# Mutations in a minibinder against methylmalonyl-CoA epimerase

Target, methylmalonyl-CoA epimerase from Myxococcia (possibly one domain): MPETIAPTQINHLGIAVRNLEEALTIWRDGLGLTVERIVHLPERGLHIAFLPCGQTTIELVAPAREDSEISKFLAERGPGIHHVCLQYTDIAQAGRQAQDRGLRLLGEGPQLGAEGLPVRFAHPKSTAGALVEMLEKVDVQGV

Starting binder, 63 residues: MYKEVKETLDKMDDADEGLDYVEKAIAEFAEKTGDPDKTRKFRQNAISIFMIAVMSDPKVYNQ

Predicted structure:
Amino acid sequence: MPETIAPTQINHLGIAVRNLEEALTIWRDGLGLTVERIVHLPERGLHIAFLPCGQTTIELVAPAREDSEISKFLAERGPGIHHVCLQYTDIAQAGRQAQDRGLRLLGEGPQLGAEGLPVRFAHPKSTAGALVEMLEKVDVQGV
Amino acid sequence: MYKEVKETLDKMDDADEGLDYVEKAIAEFAEKTGDPDKTRKFRQNAISIFMIAVMSDPKVYNQ
């Protein structure tokens, strides 16, 4: 086998929760993480808390009203990990490796993601149930 | 505007179609507004809506 291309780190984990304050009692108070910020998205009916842990951020996504965007996920699958963002130096190459090894990647190639950086998505059926976001990002410290 | 993105994605059973739609919607928004800051915000939200839609519909995440 050719040498395996590995992610350099987990960039973030998105976690759907039913109630933000209850989740913070667990993640901030029980597990000892700090809250860097909370973002309120009233047009989408969401609250999102960002809790850094090392180089990874935990993103707690909670409904701000009963019929928010995340409500269907919570009703269908319950609270839990929504997606995992893995960081790579070259997602075109990592994406080709993933496809060659049986993963179903969405789209024809890398696309611009939420941060304006190249991303690819792996379909959850091909990853044992997780939506995987592959993000191209190079650490400034030369990793 | 985000409501329309969500409603359109909710009608789709194919995650590839959903991603293609979102990419086009962002490009159209960028061309129409000509404002990089507004486009960055729209992209952030549209991609987030896409990810939530994929994981919320068993016809999509089981396909």

The target site combines a hydrophobic patch (Phe73, Leu106, Phe121, Pro124, Leu131), a stretch running from Gln111 to Gly116, and charged residues including Arg44, Glu69, Arg77 and Arg104. The binder's helix 3 crosses this surface, flanked by helix 2 and the short helix 4. All structures and binding effects here come from computation, not experiment.

## Helix 3 and the polar rim

Trial 1, R43E, scores below the starting design. The binder's Arg43 lies against target Leu112 and Gly113. Glutamate hydrogen-bonds to the Leu112 backbone but leaves Gly113, and contacts shift elsewhere too. A shorter, acidic side chain may suit this stretch less well.

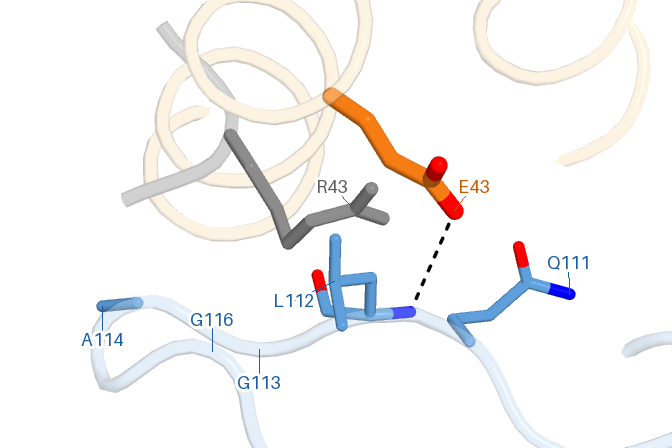
R43E beside target Leu112 and Gly113, with the old side chain gray, the new one orange and target residues blue. Each close-up shows one of several predicted models, with close polar atoms joined by dashes; the text goes by what most predictions agree on, which may be fewer bonds.

Trial 2 combines N45D and I49M, giving a better predicted binder that becomes the running best. Binder Asp45 turns a hydrogen bond with target Arg44 into a salt bridge, while the longer Met49 touches Glu69 as well as Arg44. Either could account for the gain.

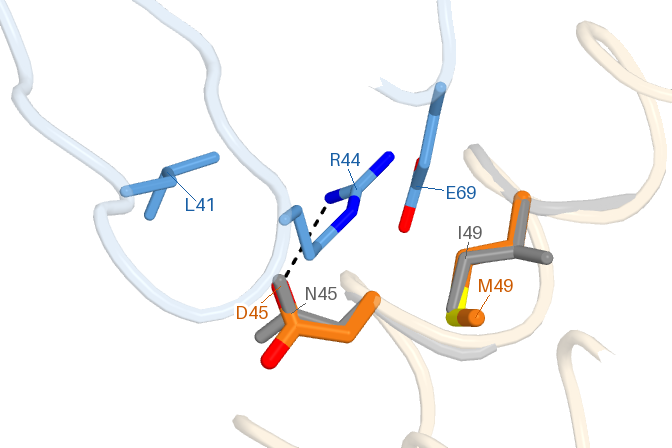
N45D and I49M with target Arg44 and Glu69.

## The binder's C-terminal half

In trial 3, V54T with D57S scores far below the running best. Threonine loses the hold of binder Val54 on target Pro124, while loop position 57 only grazes target Lys72 with either residue. The pose shifts and helix 2 loses contacts. A hydroxyl may disrupt the nonpolar packing, although Asp57 could also support the fold.

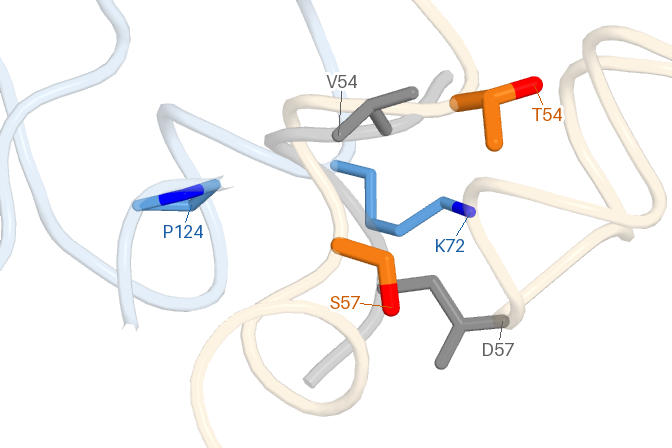
V54T and D57S near target Lys72 and Pro124.

Trial 4, Y61E, is a poorer predicted binder. In helix 4, the binder's Tyr61 rests against target Arg77, whereas glutamate hardly reaches Arg77 or Lys125. The ring's broad surface seems more useful than a complementary charge.

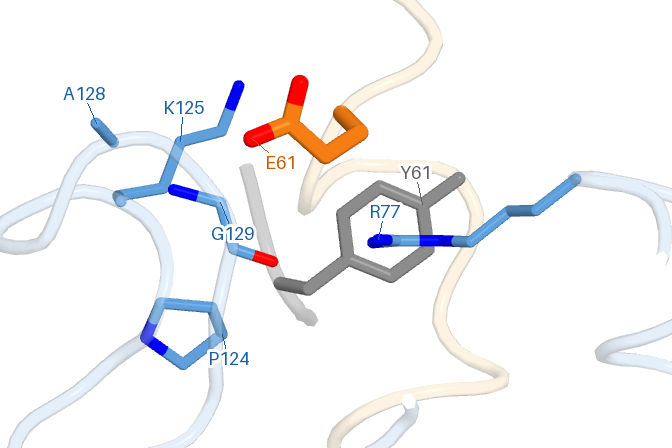
Y61E near target Arg77 and Lys125, with the old binder laid onto the new pose.

S48G and Q63L, in trial 5, score below the running best. Glycine removes the hydrogen bond from binder Ser48 to target Arg44 and may loosen helix 3. The terminal leucine preserves its main-chain bond to target Arg104, so the visible loss is at position 48, though neither mutation is tested alone.

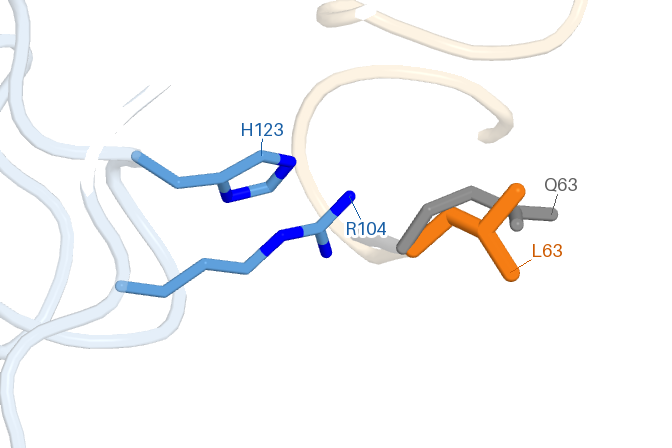
Q63L beside target Arg104 and His123.

Trial 6 pairs M49I with P58D and yields a poorer predicted binder. Binder Ile49 still meets target Arg44 and Glu69, but Asp58 gives up proline's contact with target Glu76, and helix 4 loses other contacts. Placing one acid near another may contribute.

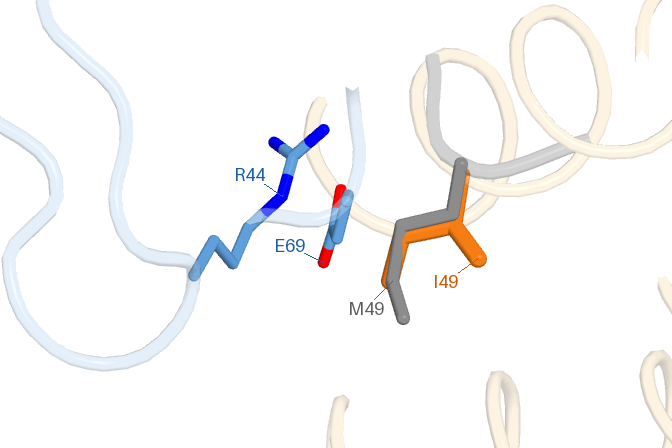
M49I with target Arg44 and Glu69.

## The faces of helices 2 and 3

Trial 7, E23F with S48Q, scores about level with the running best and is not retained. Binder Phe23 lies against target Gln111 as glutamate did, and Gln48 keeps serine's hydrogen bond to target Arg44 while adding packing. Both positions appear to accept larger residues, unless opposing effects cancel.

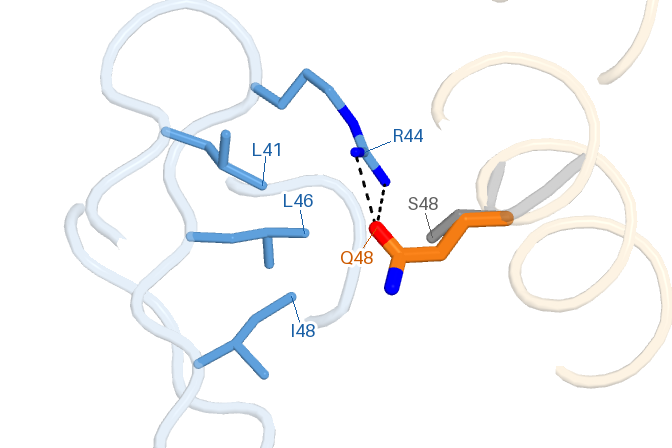
S48Q among target Leu41, Arg44 and Leu46.

I52R makes trial 8 a far poorer predicted binder. The binder's Ile52 sits against target Glu69 and Ile70. Arginine keeps both and reaches His82, but brings its positive charge close to target Arg44. Repulsion probably outweighs any attraction to Glu69.

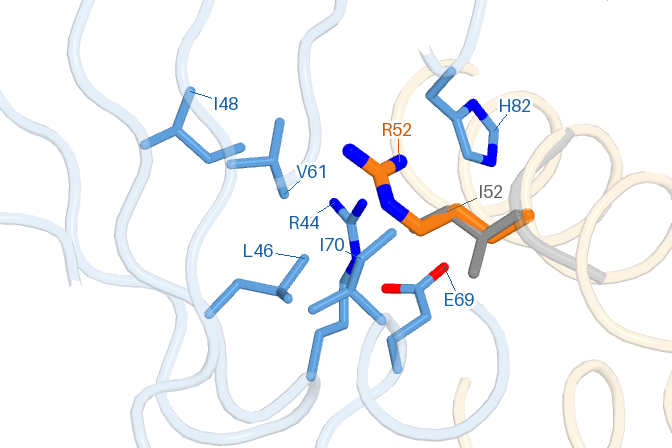
I52R among target Arg44, Glu69, Ile70 and His82.

Trial 9, A53W, scores above the running best and replaces it. Neither alanine nor tryptophan steadily touches the target from this helix 3 position, so direct contacts do not explain the gain. Binder Tyr61 and Gln63 acquire hydrogen bonds to target Arg77 and Arg104, respectively, hinting that the ring helps position the binder's C-terminal end.

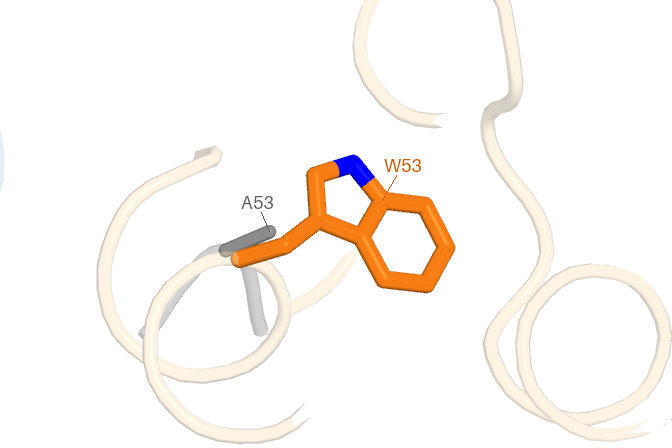
A53W, with no target residue close enough to be drawn.

## The flanks of the interface

In trial 10, R43M with Q63M gives a poorer predicted binder. Binder Met43 lies along target Gly113, Ala114 and Gly116 but cannot supply arginine's hydrogen bond to the Leu112 backbone. Met63 adds contact with target His123 yet bonds to Arg104 through its main chain, no longer its side chain. Either polar loss could matter.

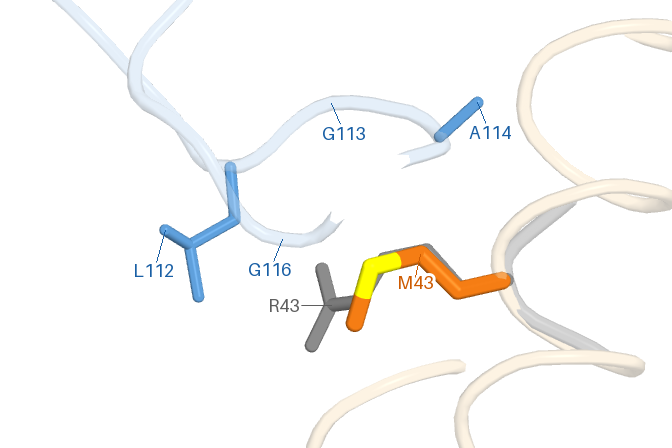
R43M along target Leu112, Gly113, Ala114 and Gly116.

Y61T and N62G leave trial 11 far below the running best. Binder Tyr61 here covers target Arg77, Pro124 and Lys125 and hydrogen-bonds to Arg77 and the Gly129 backbone, while binder Asn62 bonds to Lys125. The smaller replacements scarcely reach the target, which probably leaves helix 4 poorly anchored.

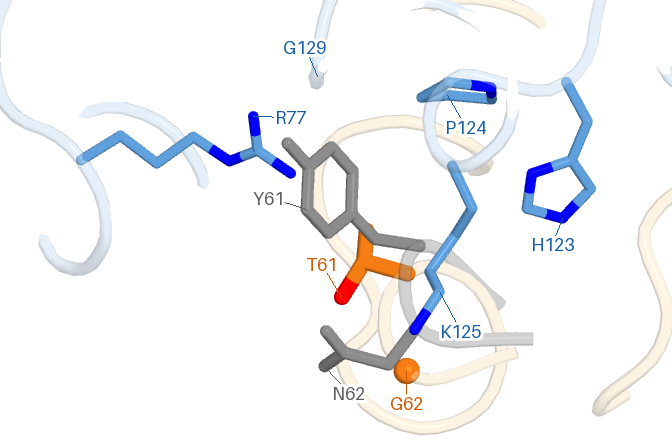
Y61T and N62G near target Arg77, Pro124, Lys125 and Gly129.

Trial 12, E23Q with D45N, is a better predicted binder and is carried forward. Binder Gln23 trades glutamate's hydrogen bond to target Gln111 for packing and a backbone bond at Leu112, and binder Arg43 now bonds to the backbone of target Gly113 and Ala114. Binder Asn45 returns to a neutral hydrogen bond with target Arg44. The salt bridge thus seems dispensable, though the mutations' shares cannot be separated.

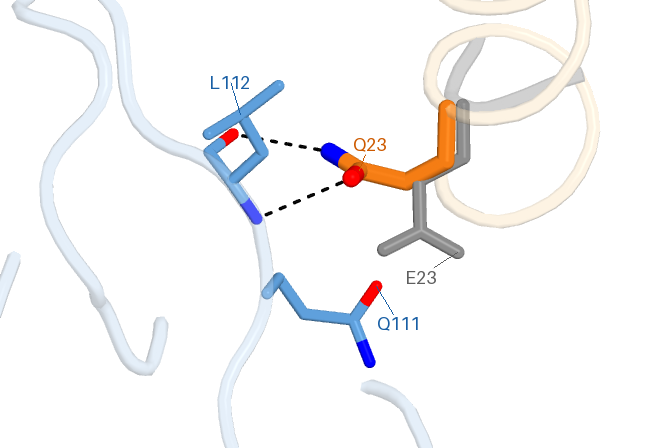
E23Q beside target Gln111 and Leu112.

With Q23Y and Q63N, trial 13 scores below the running best. Binder Tyr23 reproduces glutamine's contacts with target Gln111 and Leu112, although neighbouring Arg43 of the binder loses target Ala114. The shorter Asn63 retains only a main-chain bond to target Arg104. Crowding by the ring and lost reach at the terminus are both plausible causes.

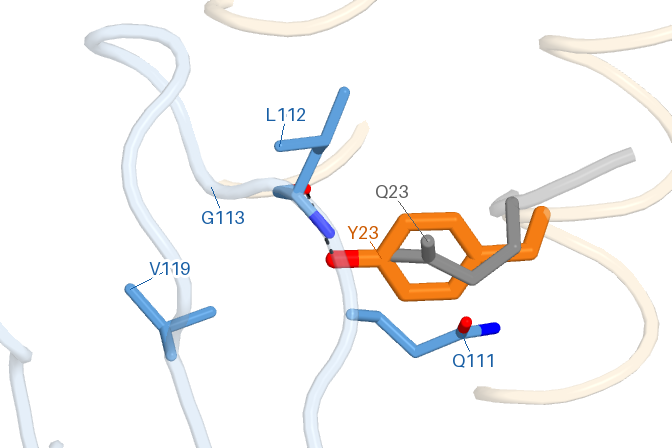
Q23Y beside target Gln111, Leu112 and Gly113.

## The central patch and its surroundings

Trial 14, M51K, scores about the same as the running best, which stands. Like methionine, binder Lys51 lies against target His83, Phe121 and Leu131, and it adds a salt bridge to Glu133. That pairing may merely repay the cost of burying a charge.

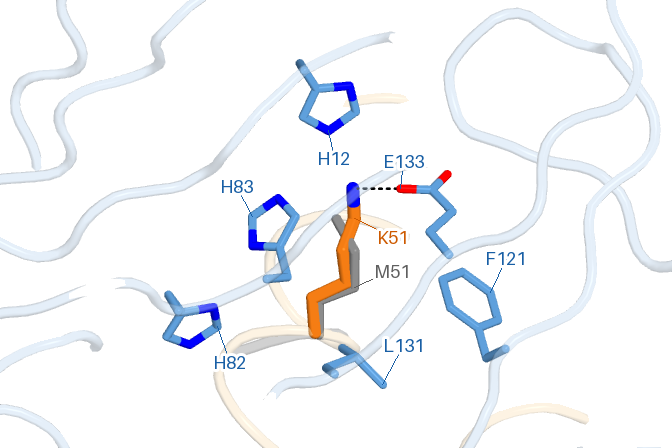
M51K among target His83, Phe121, Leu131 and Glu133.

M1H with R43H, trial 15, is a poorer predicted binder. The binder's first residue makes little target contact either way. Binder His43 hydrogen-bonds to the backbone of target Leu112 and Gly113 but misses Ala114 and Gly116. With the other replacements at this position, this suggests that arginine's length and hydrogen-bond donors are useful together.

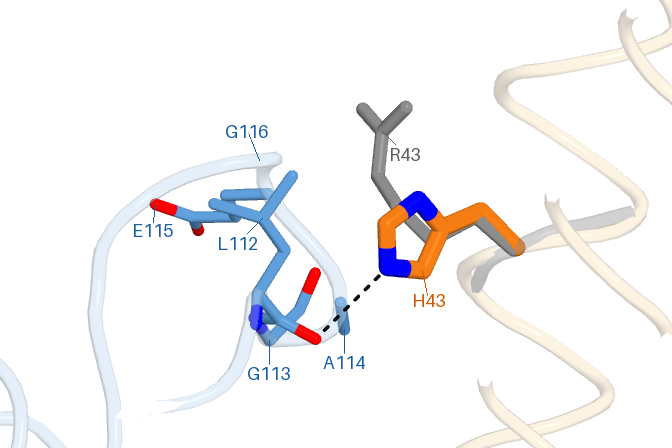
R43H along target residues Leu112 to Gly116.

Trial 16 applies Y61E to the present running best and scores below it. Binder Glu61 now forms a salt bridge with target Arg77, but abandons tyrosine's packing on Pro124 and Lys125. Even a formed ion pair apparently cannot replace the ring.

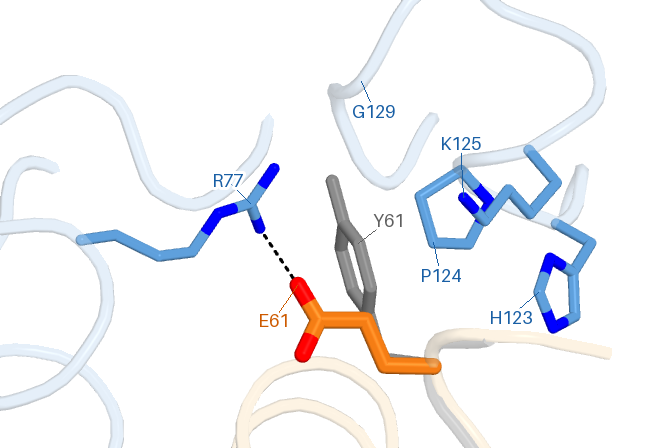
Y61E near target Arg77, Pro124 and Lys125.

Trial 17 revisits I52R and gives a poorer predicted binder. Binder Arg52 exchanges contact with target Ile70 for target Leu46 and Val61, and again approaches Arg44. Binder Tyr2 and Asn45 lose their packing on that arginine, consistent with repulsion disturbing this edge.

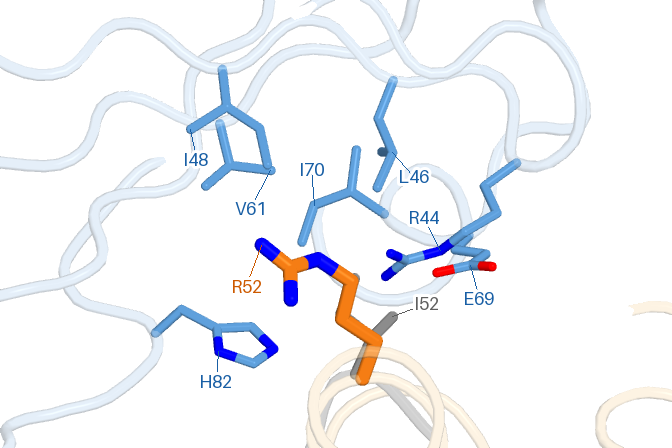
I52R among target Arg44, Leu46, Val61, Glu69 and Ile70.

In trial 18, D16S scores roughly level with the running best and is not adopted. In helix 2, binder Ser16 keeps aspartate's hydrogen bond to the backbone of target Gly107 but forfeits the salt bridge to Arg104. That charge pair appears to contribute little.

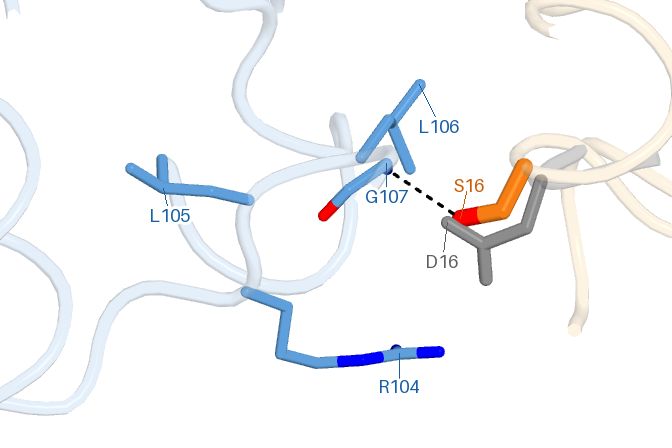
D16S beside target Arg104 and Gly107.

Trial 19, M55W, scores far below the running best. The binder's Met55 fits among target Phe73, His82, Pro124 and Leu131. Tryptophan keeps these, adds Arg77 and Gly129, and bonds to the His82 backbone. However, binder Val54 and Tyr61 both lose target Pro124, suggesting that the rigid ring displaces its neighbours.

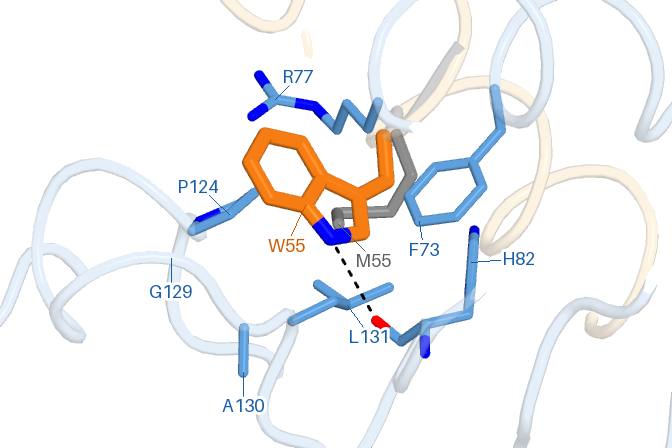
M55W among target Phe73, Arg77, His82, Pro124 and Leu131.

## The final design and the target's preferences

The overall best is the design from trial 12, carrying E23Q, I49M and A53W, with position 45 back at asparagine. It is a far better predicted binder than the start, and its interface is modelled with confidence.

Final binder: MYKEVKETLDKMDDADEGLDYVQKAIAEFAEKTGDPDKTRKFRQNAISMFMIWVMSDPKVYNQ

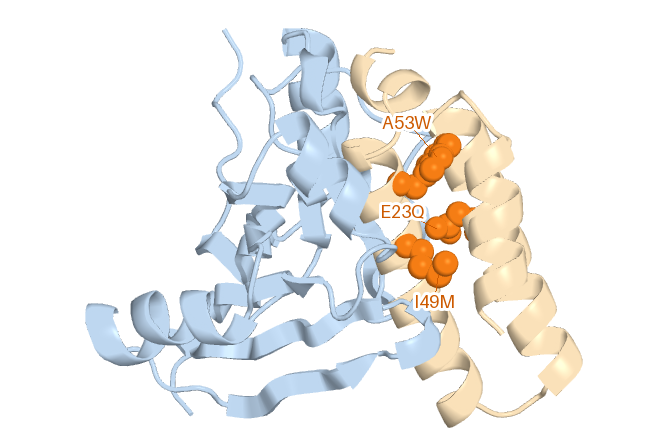
The final complex, with the target pale blue, the binder pale orange and side chains that differ from the start as orange spheres.

The predictions favor a closely fitted nonpolar face on helix 3: Ile52 against target Ile70, Val54 on Pro124, and a flexible Met55 between Phe73 and Leu131. Binder Leu19 and Phe50, never mutated, cover target Leu106 and Phe121. Position 51 accepts methionine or lysine, the latter pairing with target Glu133.

At the flanks, they favor binder Arg43 along the target's Leu112 to Gly116 backbone and Tyr61 across target Arg77, Pro124 and Lys125. Tryptophan at binder position 53 helps, apparently indirectly. Support for binder Gln23, Met49, Asn62, Gln63 and a hydrogen-bonding residue at 48 is less certain, because it comes from paired mutations.

The models argue against arginine at binder position 52 near target Arg44, tryptophan at 55, and giving up Arg43 or the ring at 61. Salt bridges from positions 16, 45, 51 and 61 show no clear benefit of their own, so well-fitted packing and hydrogen bonds to the target's backbone appear to be the better priorities.